A site that mixes exposed hydrophobic side chains with polar groups poses a double problem: a binder must cover the greasy surface while replacing the hydrogen bonds that the polar groups made with water. Our site was of this kind, on hydroxymyristoyl-ACP dehydratase from Aeromonas.

The target sequence was: MDSSLLPALLARQVTSDGVQLLLHLSADLPWFAGHFPGAPLLPGVTQLQLAIHFARAEKLFTGEFQGMDQLKFQRPLRPDDRCWLILRAHGDGQLRFEYRLGSAEDVDTLPLASNGRVKLS

The starting minibinder, of 66 residues, was: SYDTPEELVEDFLKELEKAKKEGKSLDEPFKIKEKYVLLGIKMGPEAIRMVIEAFEKFFMEVLKNQ

This is the structural model for those sequences.
């Protein structure tokens, strides 16, 4: 993925089943352009694309994206937000992702923005 | 280069449909989306918005057929 399309990585932590990444969603990211006037927010398909990109960069899987389910978008991710991207892989051809709003290191205390399951082959 | 955002999106949708007909994975649509967002940067925010919206419609349709 072109680096101009990526949020800044502020912190990285290895977990028992994957990694979690603290991201800064710069207002300059092209994903916010016109989406939407008066209420800019990170598109759901972009949240998915970034989750897959970072999971590959972290070598959590080597397969191709074949599908997804269990998508939930509860809170918007806005320009200049900080959020944790939590990536979990269990070696069964599935990637689970979760975005949580805020920068606290105890990510389970943070509000859930979105989550989903990615099917890989 | 494109003269209008509509021309950009027309080509984007043609590439997406081709990838769908040939597609073995959903990685290719995301690569196409990246390409067209980068082209949209040169045209301005309206072009980027239109590419993203067209992709959301495409992707929701793909999910319905899973």

Every structure and outcome here was predicted by a computer model of the interface, and none was measured.

The binder presented its second and third helices to the target. Helix 2 ran from target F65, past Q49, to W31 and P30, while helix 3 lay across target A33, V45 and M68. Each candidate added swaps to the current lead, initially this starting design, and was compared with it.

## Candidate 1: E34W + I41S

On helix 2, binder E34 lay against target M1 and L5 and hydrogen-bonded to the D2 backbone, while binder I41 touched target P30. Swapping both gave a far poorer predicted binder. It could not be placed reliably, so crowding by tryptophan and lost packing with serine remained only possibilities.

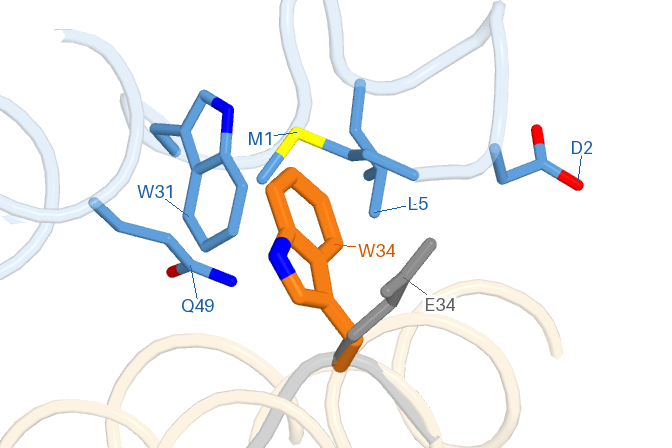
E34W overlaid on the earlier pose, with the old side chain gray, the new one orange, and target M1, D2, L5, W31 and Q49 blue. Only one of the repeated predictions is pictured each time, with dashes for its possible hydrogen bonds; the discussion ignores those that don't recur across predictions.

## Candidate 2: E34A + F59I

The same glutamate changed alongside binder F59, which reached from helix 3 to target V45, L48, F65 and M68. The pair ranked far lower, with no dependable pose. Isoleucine may have covered that hydrophobic patch less well, but alanine also gave up a hydrogen-bonding group.

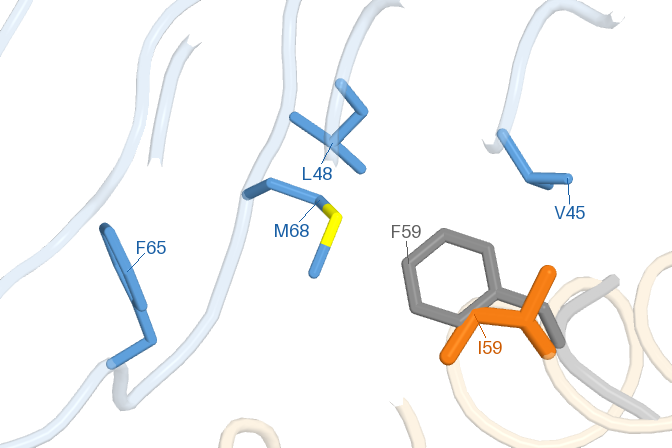
F59I beside target V45, L48, F65 and M68.

## Candidate 3: E34N

Here binder E34, the partner of target M1, D2 and L5, changed alone. The swap was predicted to boost binding, and this became the current lead. Asparagine kept the L5 contact and hydrogen-bonded to target Q49 instead of D2, while binder I48 lost touch with target P30. The shorter, neutral amide plausibly suited Q49 in this setting.

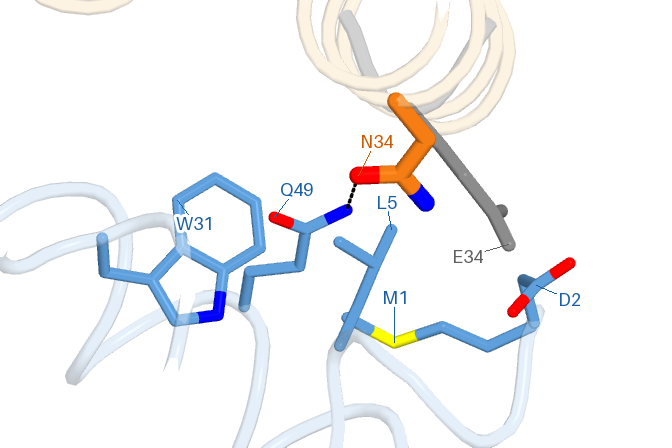
E34N among target M1, D2, L5, W31 and Q49.

## Candidate 4: P45K + I48P

Early in helix 3, binder P45 grazed target A33 and G34, and binder I48 rested on A33. This candidate was a much poorer predicted binder. Lysine found no lasting partner, the new proline still met A33, and the backbone of binder F30 lost its hydrogen bond to target Q49. Moving proline deeper into the helix may have distorted it.

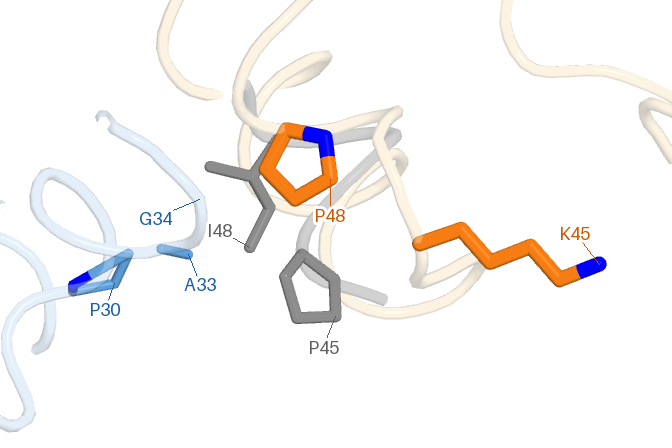
P45K + I48P near target P30, A33 and G34.

## Candidate 5: L26F

At the start of helix 2, binder L26 touched target F65 and Q66 and shared a backbone hydrogen bond with F65. Phenylalanine ranked far lower. The ring kept both neighbors and reached target G67, but the backbone bond disappeared. So did hydrogen bonds from binder K24 and D27 to target Q66 and F65, and the contact of binder F30 with target L48. In this background, the larger side chain apparently disturbed the local fit.

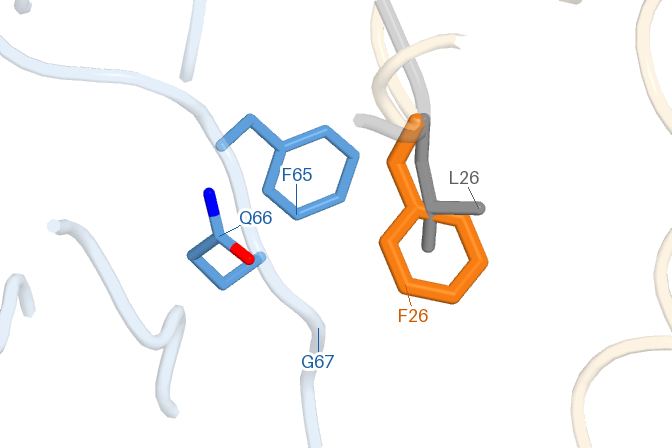
L26F beside target F65, Q66 and G67.

## Candidate 6: S25R + I41Q

Binder S25, in the loop before helix 2, touched target E64, and binder I41 covered target P30. Together the swaps were predicted to diminish binding sharply. Arginine beside a glutamate might look attractive, but no trustworthy pose emerged to show a salt bridge or explain the decline.

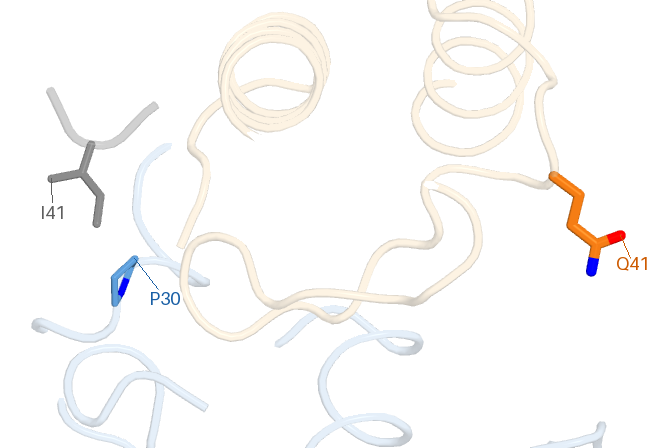
I41Q overlaid on the earlier pose, next to target P30.

## Candidate 7: P45I + I48Y

Binder P45 and I48 both sat by target A33, the proline only brushing it and G34. The candidate ranked much lower, and its placement was uncertain. Larger side chains may have crowded this target loop, or helix 3 may have missed its opening proline.

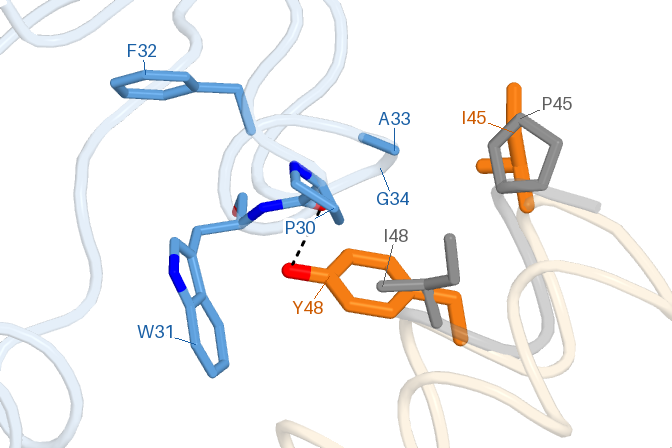
P45I + I48Y along target residues P30 to G34.

## Candidate 8: R49F + L63M

On helix 3, binder R49 leaned on target G34, and binder L63 on target M68. The result was a far poorer predicted binder. With no reliable arrangement of the complex, contacts could not show which swap was responsible.

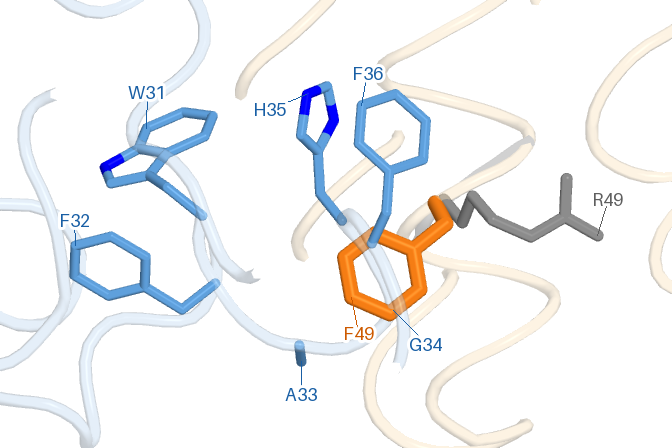
R49F overlaid on the earlier pose, along target residues W31 to F36.

## Candidate 9: L26M + K33N

Binder L26, beside target F65 and Q66, changed with binder K33, which lay against target W31 and hydrogen-bonded to T46 and Q49. Predicted binding diminished greatly, and the pose was unresolved. Asparagine was perhaps too short to reach lysine's partners from helix 2, although it was never tested alone.

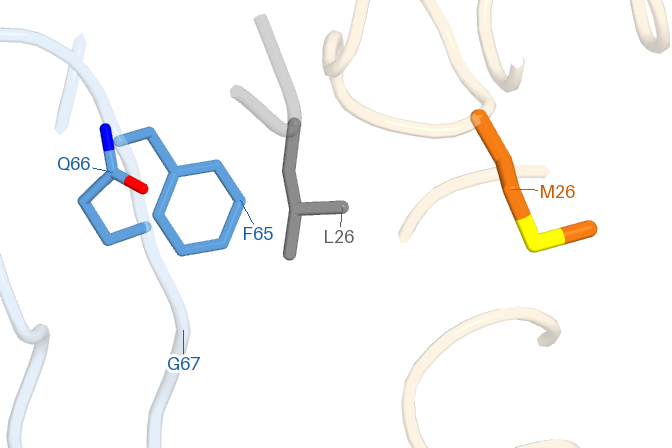
L26M overlaid on the earlier pose, by target F65, Q66 and G67.

## Candidate 10: L26V + E56L

In the current lead, binder L26 met target F65 and Q66, and binder E56, on helix 3, met target H35 and V45. This pair ranked far lower. The binder docked differently, with valine making no consistent contact and the new leucine touching target F36. The shift suggested that one or both old residues had helped hold the original orientation.

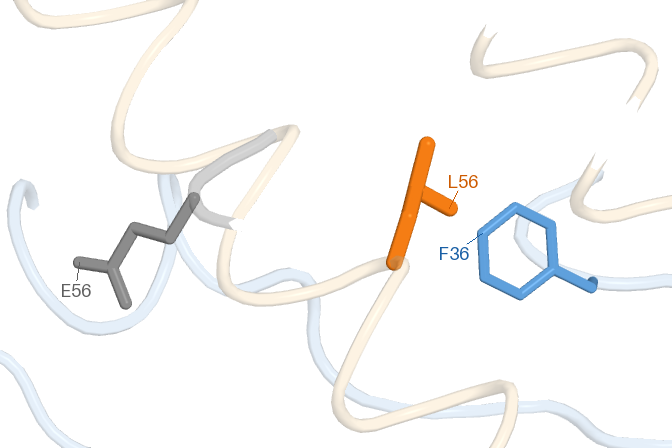
E56L near target F36, with the earlier binder overlaid on the candidate's pose.

## Candidate 11: L26W + V37K

Binder L26, again the neighbor of target F65 and Q66, was swapped along with binder V37, which rested on target W31 farther along helix 2. A much poorer predicted binder resulted, without a convincing pose. Tryptophan's bulk or a charge replacing a hydrophobic contact could each have contributed.

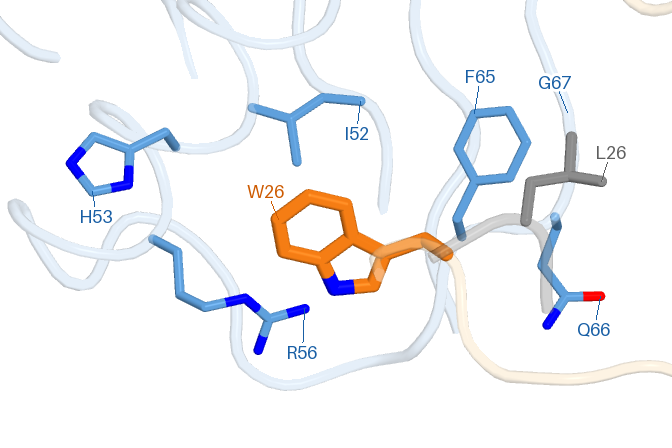
L26W among target I52, H53, R56, F65, Q66 and G67.

## Candidate 12: I41K + E56Y

Binder I41 had covered target P30, and binder E56 had touched target H35 and V45. The swaps were predicted to diminish binding steeply. No firm pose offered an explanation. Every polar replacement of I41 had fared badly, hinting at a hydrophobic preference, but each came with a second swap.

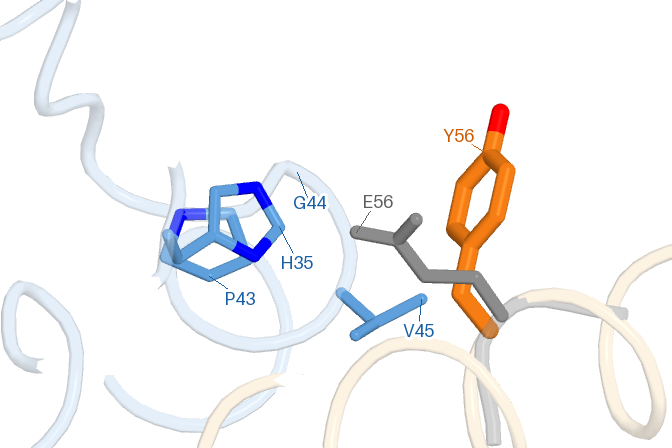
E56Y overlaid on the earlier pose, near target H35, P43, G44 and V45.

## Candidate 13: L26F + K33R

Binder L26 still held its backbone bond to target F65 and touched Q66, while binder K33 engaged target W31, T46 and Q49. This combination ranked higher, and both swaps entered the current lead.

Arginine kept all of lysine's partners. Phenylalanine lay against target F65, G67 and now M68, without the backbone bond. Binder I48 regained target P30, and binder D27 no longer sat close to the like charge of target E64, though the binder's K24 bond to target Q66 and F30 contact with target L48 were lost. Because L26F alone had ranked far lower, adding arginine made the difference, perhaps by letting the ring settle differently. Whether arginine would have helped alone was untested.

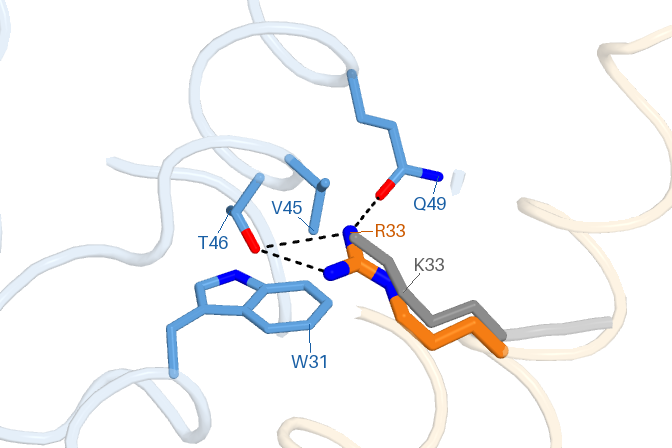
K33R beside target W31, V45, T46 and Q49.

## Candidate 14: T4S + N34E

Binder T4, in a loop, had no regular target contact, and binder N34 touched target L5 and hydrogen-bonded to Q49. The candidate was a better predicted binder and became the current lead, with both swaps retained.

The restored glutamate again met target M1, L5 and the D2 backbone. Binder F26 also gained target Q66, and binder R33 gained target V45. The preference at position 34 may have depended on those newer residues, though an indirect effect of T4S could not be excluded.

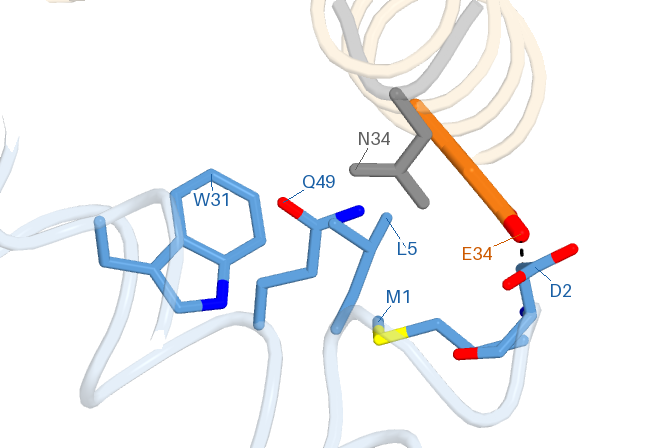
N34E among target M1, D2, L5, W31 and Q49.

## Candidate 15: F59S

The ring of binder F59 now covered target V45, L48 and M68. With serine, the design ranked lower. The small side chain only skimmed V45. Binder F30 picked up target L48, but target M68 lost its contact with binder F26 and its backbone hydrogen bond with the binder's own Q66. This single swap suggested that the patch needed a large hydrophobic partner.

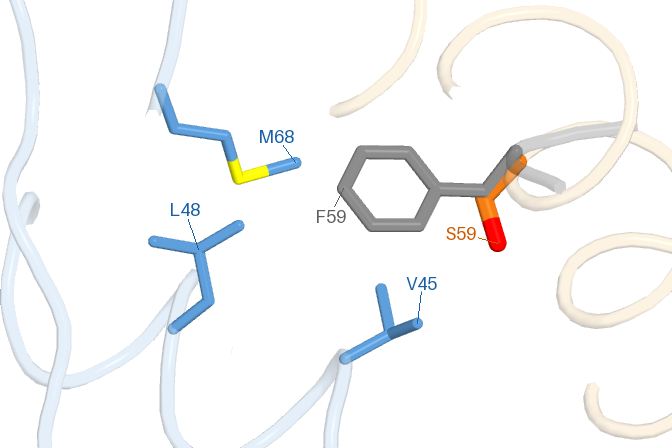
F59S facing target V45, L48 and M68.

## Candidate 16: F26M + I52V

Binder F26 spanned target F65 through M68 and had recovered the backbone bond to F65, while binder I52, on helix 3, touched target W31 and P43. Predicted binding was essentially unchanged, so the current lead stayed. Methionine kept only F65, including the backbone bond, valine added target H35, and binder F30 gained target L48. Gains may have offset losses, or the ring's wider coverage may have been dispensable.

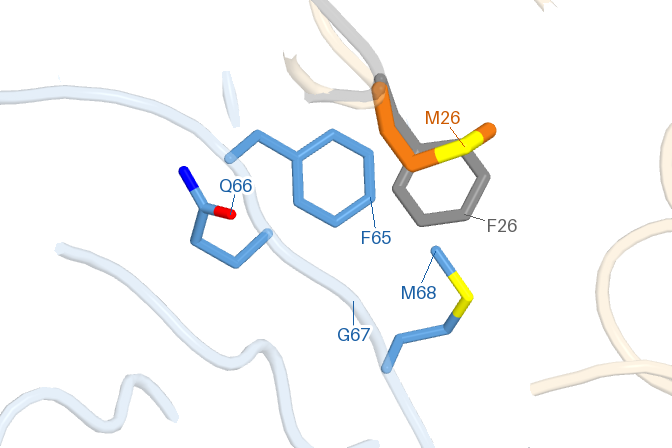
F26M along target F65, Q66, G67 and M68.

## Candidate 17: V37I + L63V

Binder V37 sat against target W31, and binder L63 against target M68. This candidate ranked about level with the current lead and was not carried forward. Isoleucine kept W31 and reached target L5, while the shorter valine scarcely met M68. The two conservative swaps may have cancelled, or each may have mattered little.

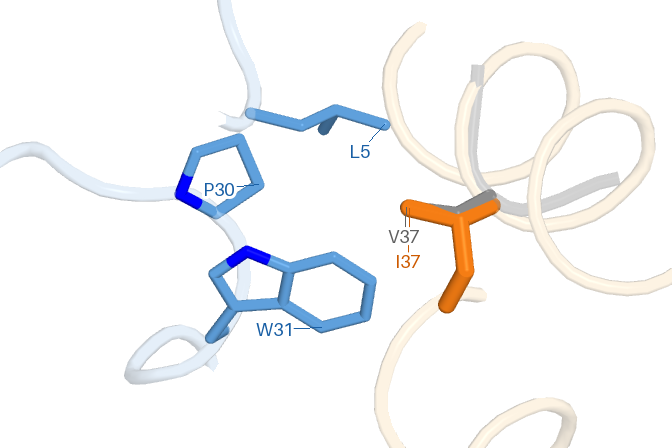
V37I near target L5, P30 and W31.

## The design and its site

The best design overall was candidate 14, a far better predicted binder than the start, with a confidently modelled interface. Its net changes were T4S + L26F + K33R, since position 34 had returned to glutamate.

Its sequence was: SYDSPEELVEDFLKELEKAKKEGKSFDEPFKIREKYVLLGIKMGPEAIRMVIEAFEKFFMEVLKNQ

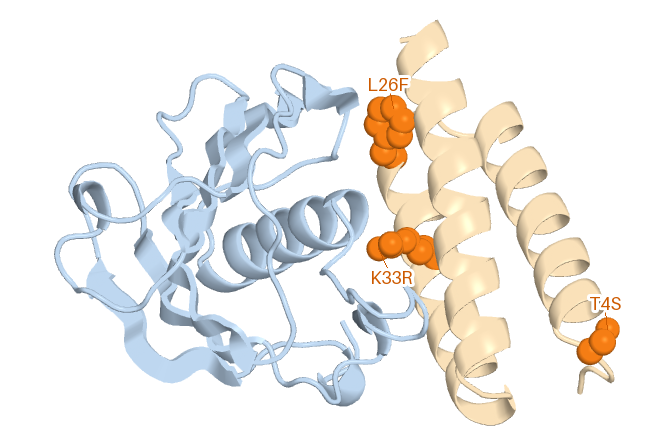
The whole final complex, with the target pale blue, the binder pale orange, and the side chains changed by T4S + L26F + K33R as orange spheres.

For this target, the predictions favored a long, positively charged side chain at binder position 33, lying against target W31 and hydrogen-bonding to T46 and Q49. They favored a large hydrophobe at position 59, with phenylalanine covering target V45, L48 and M68. Position 26 suited a hydrophobic residue beside target F65: phenylalanine when accompanied by binder R33, or methionine alongside R33 and I52V. Position 34 suited a hydrogen-bonding residue, asparagine or glutamate, apparently depending on context.

Around these, the favored design kept hydrophobic packing from binder F30, V37, L38, I41, I48, I52, F55 and L63, and a salt bridge from binder D27 to target R56, though none of these was tested alone. The predictions argued against serine at binder position 59 and, less certainly because the swaps came in pairs, against shortening 33, putting polar residues at 37 or 41, making 56 hydrophobic, or moving proline deeper into helix 3. Above all, they favored choosing positions 26, 33 and 34 together, so that added packing left the polar groups with partners.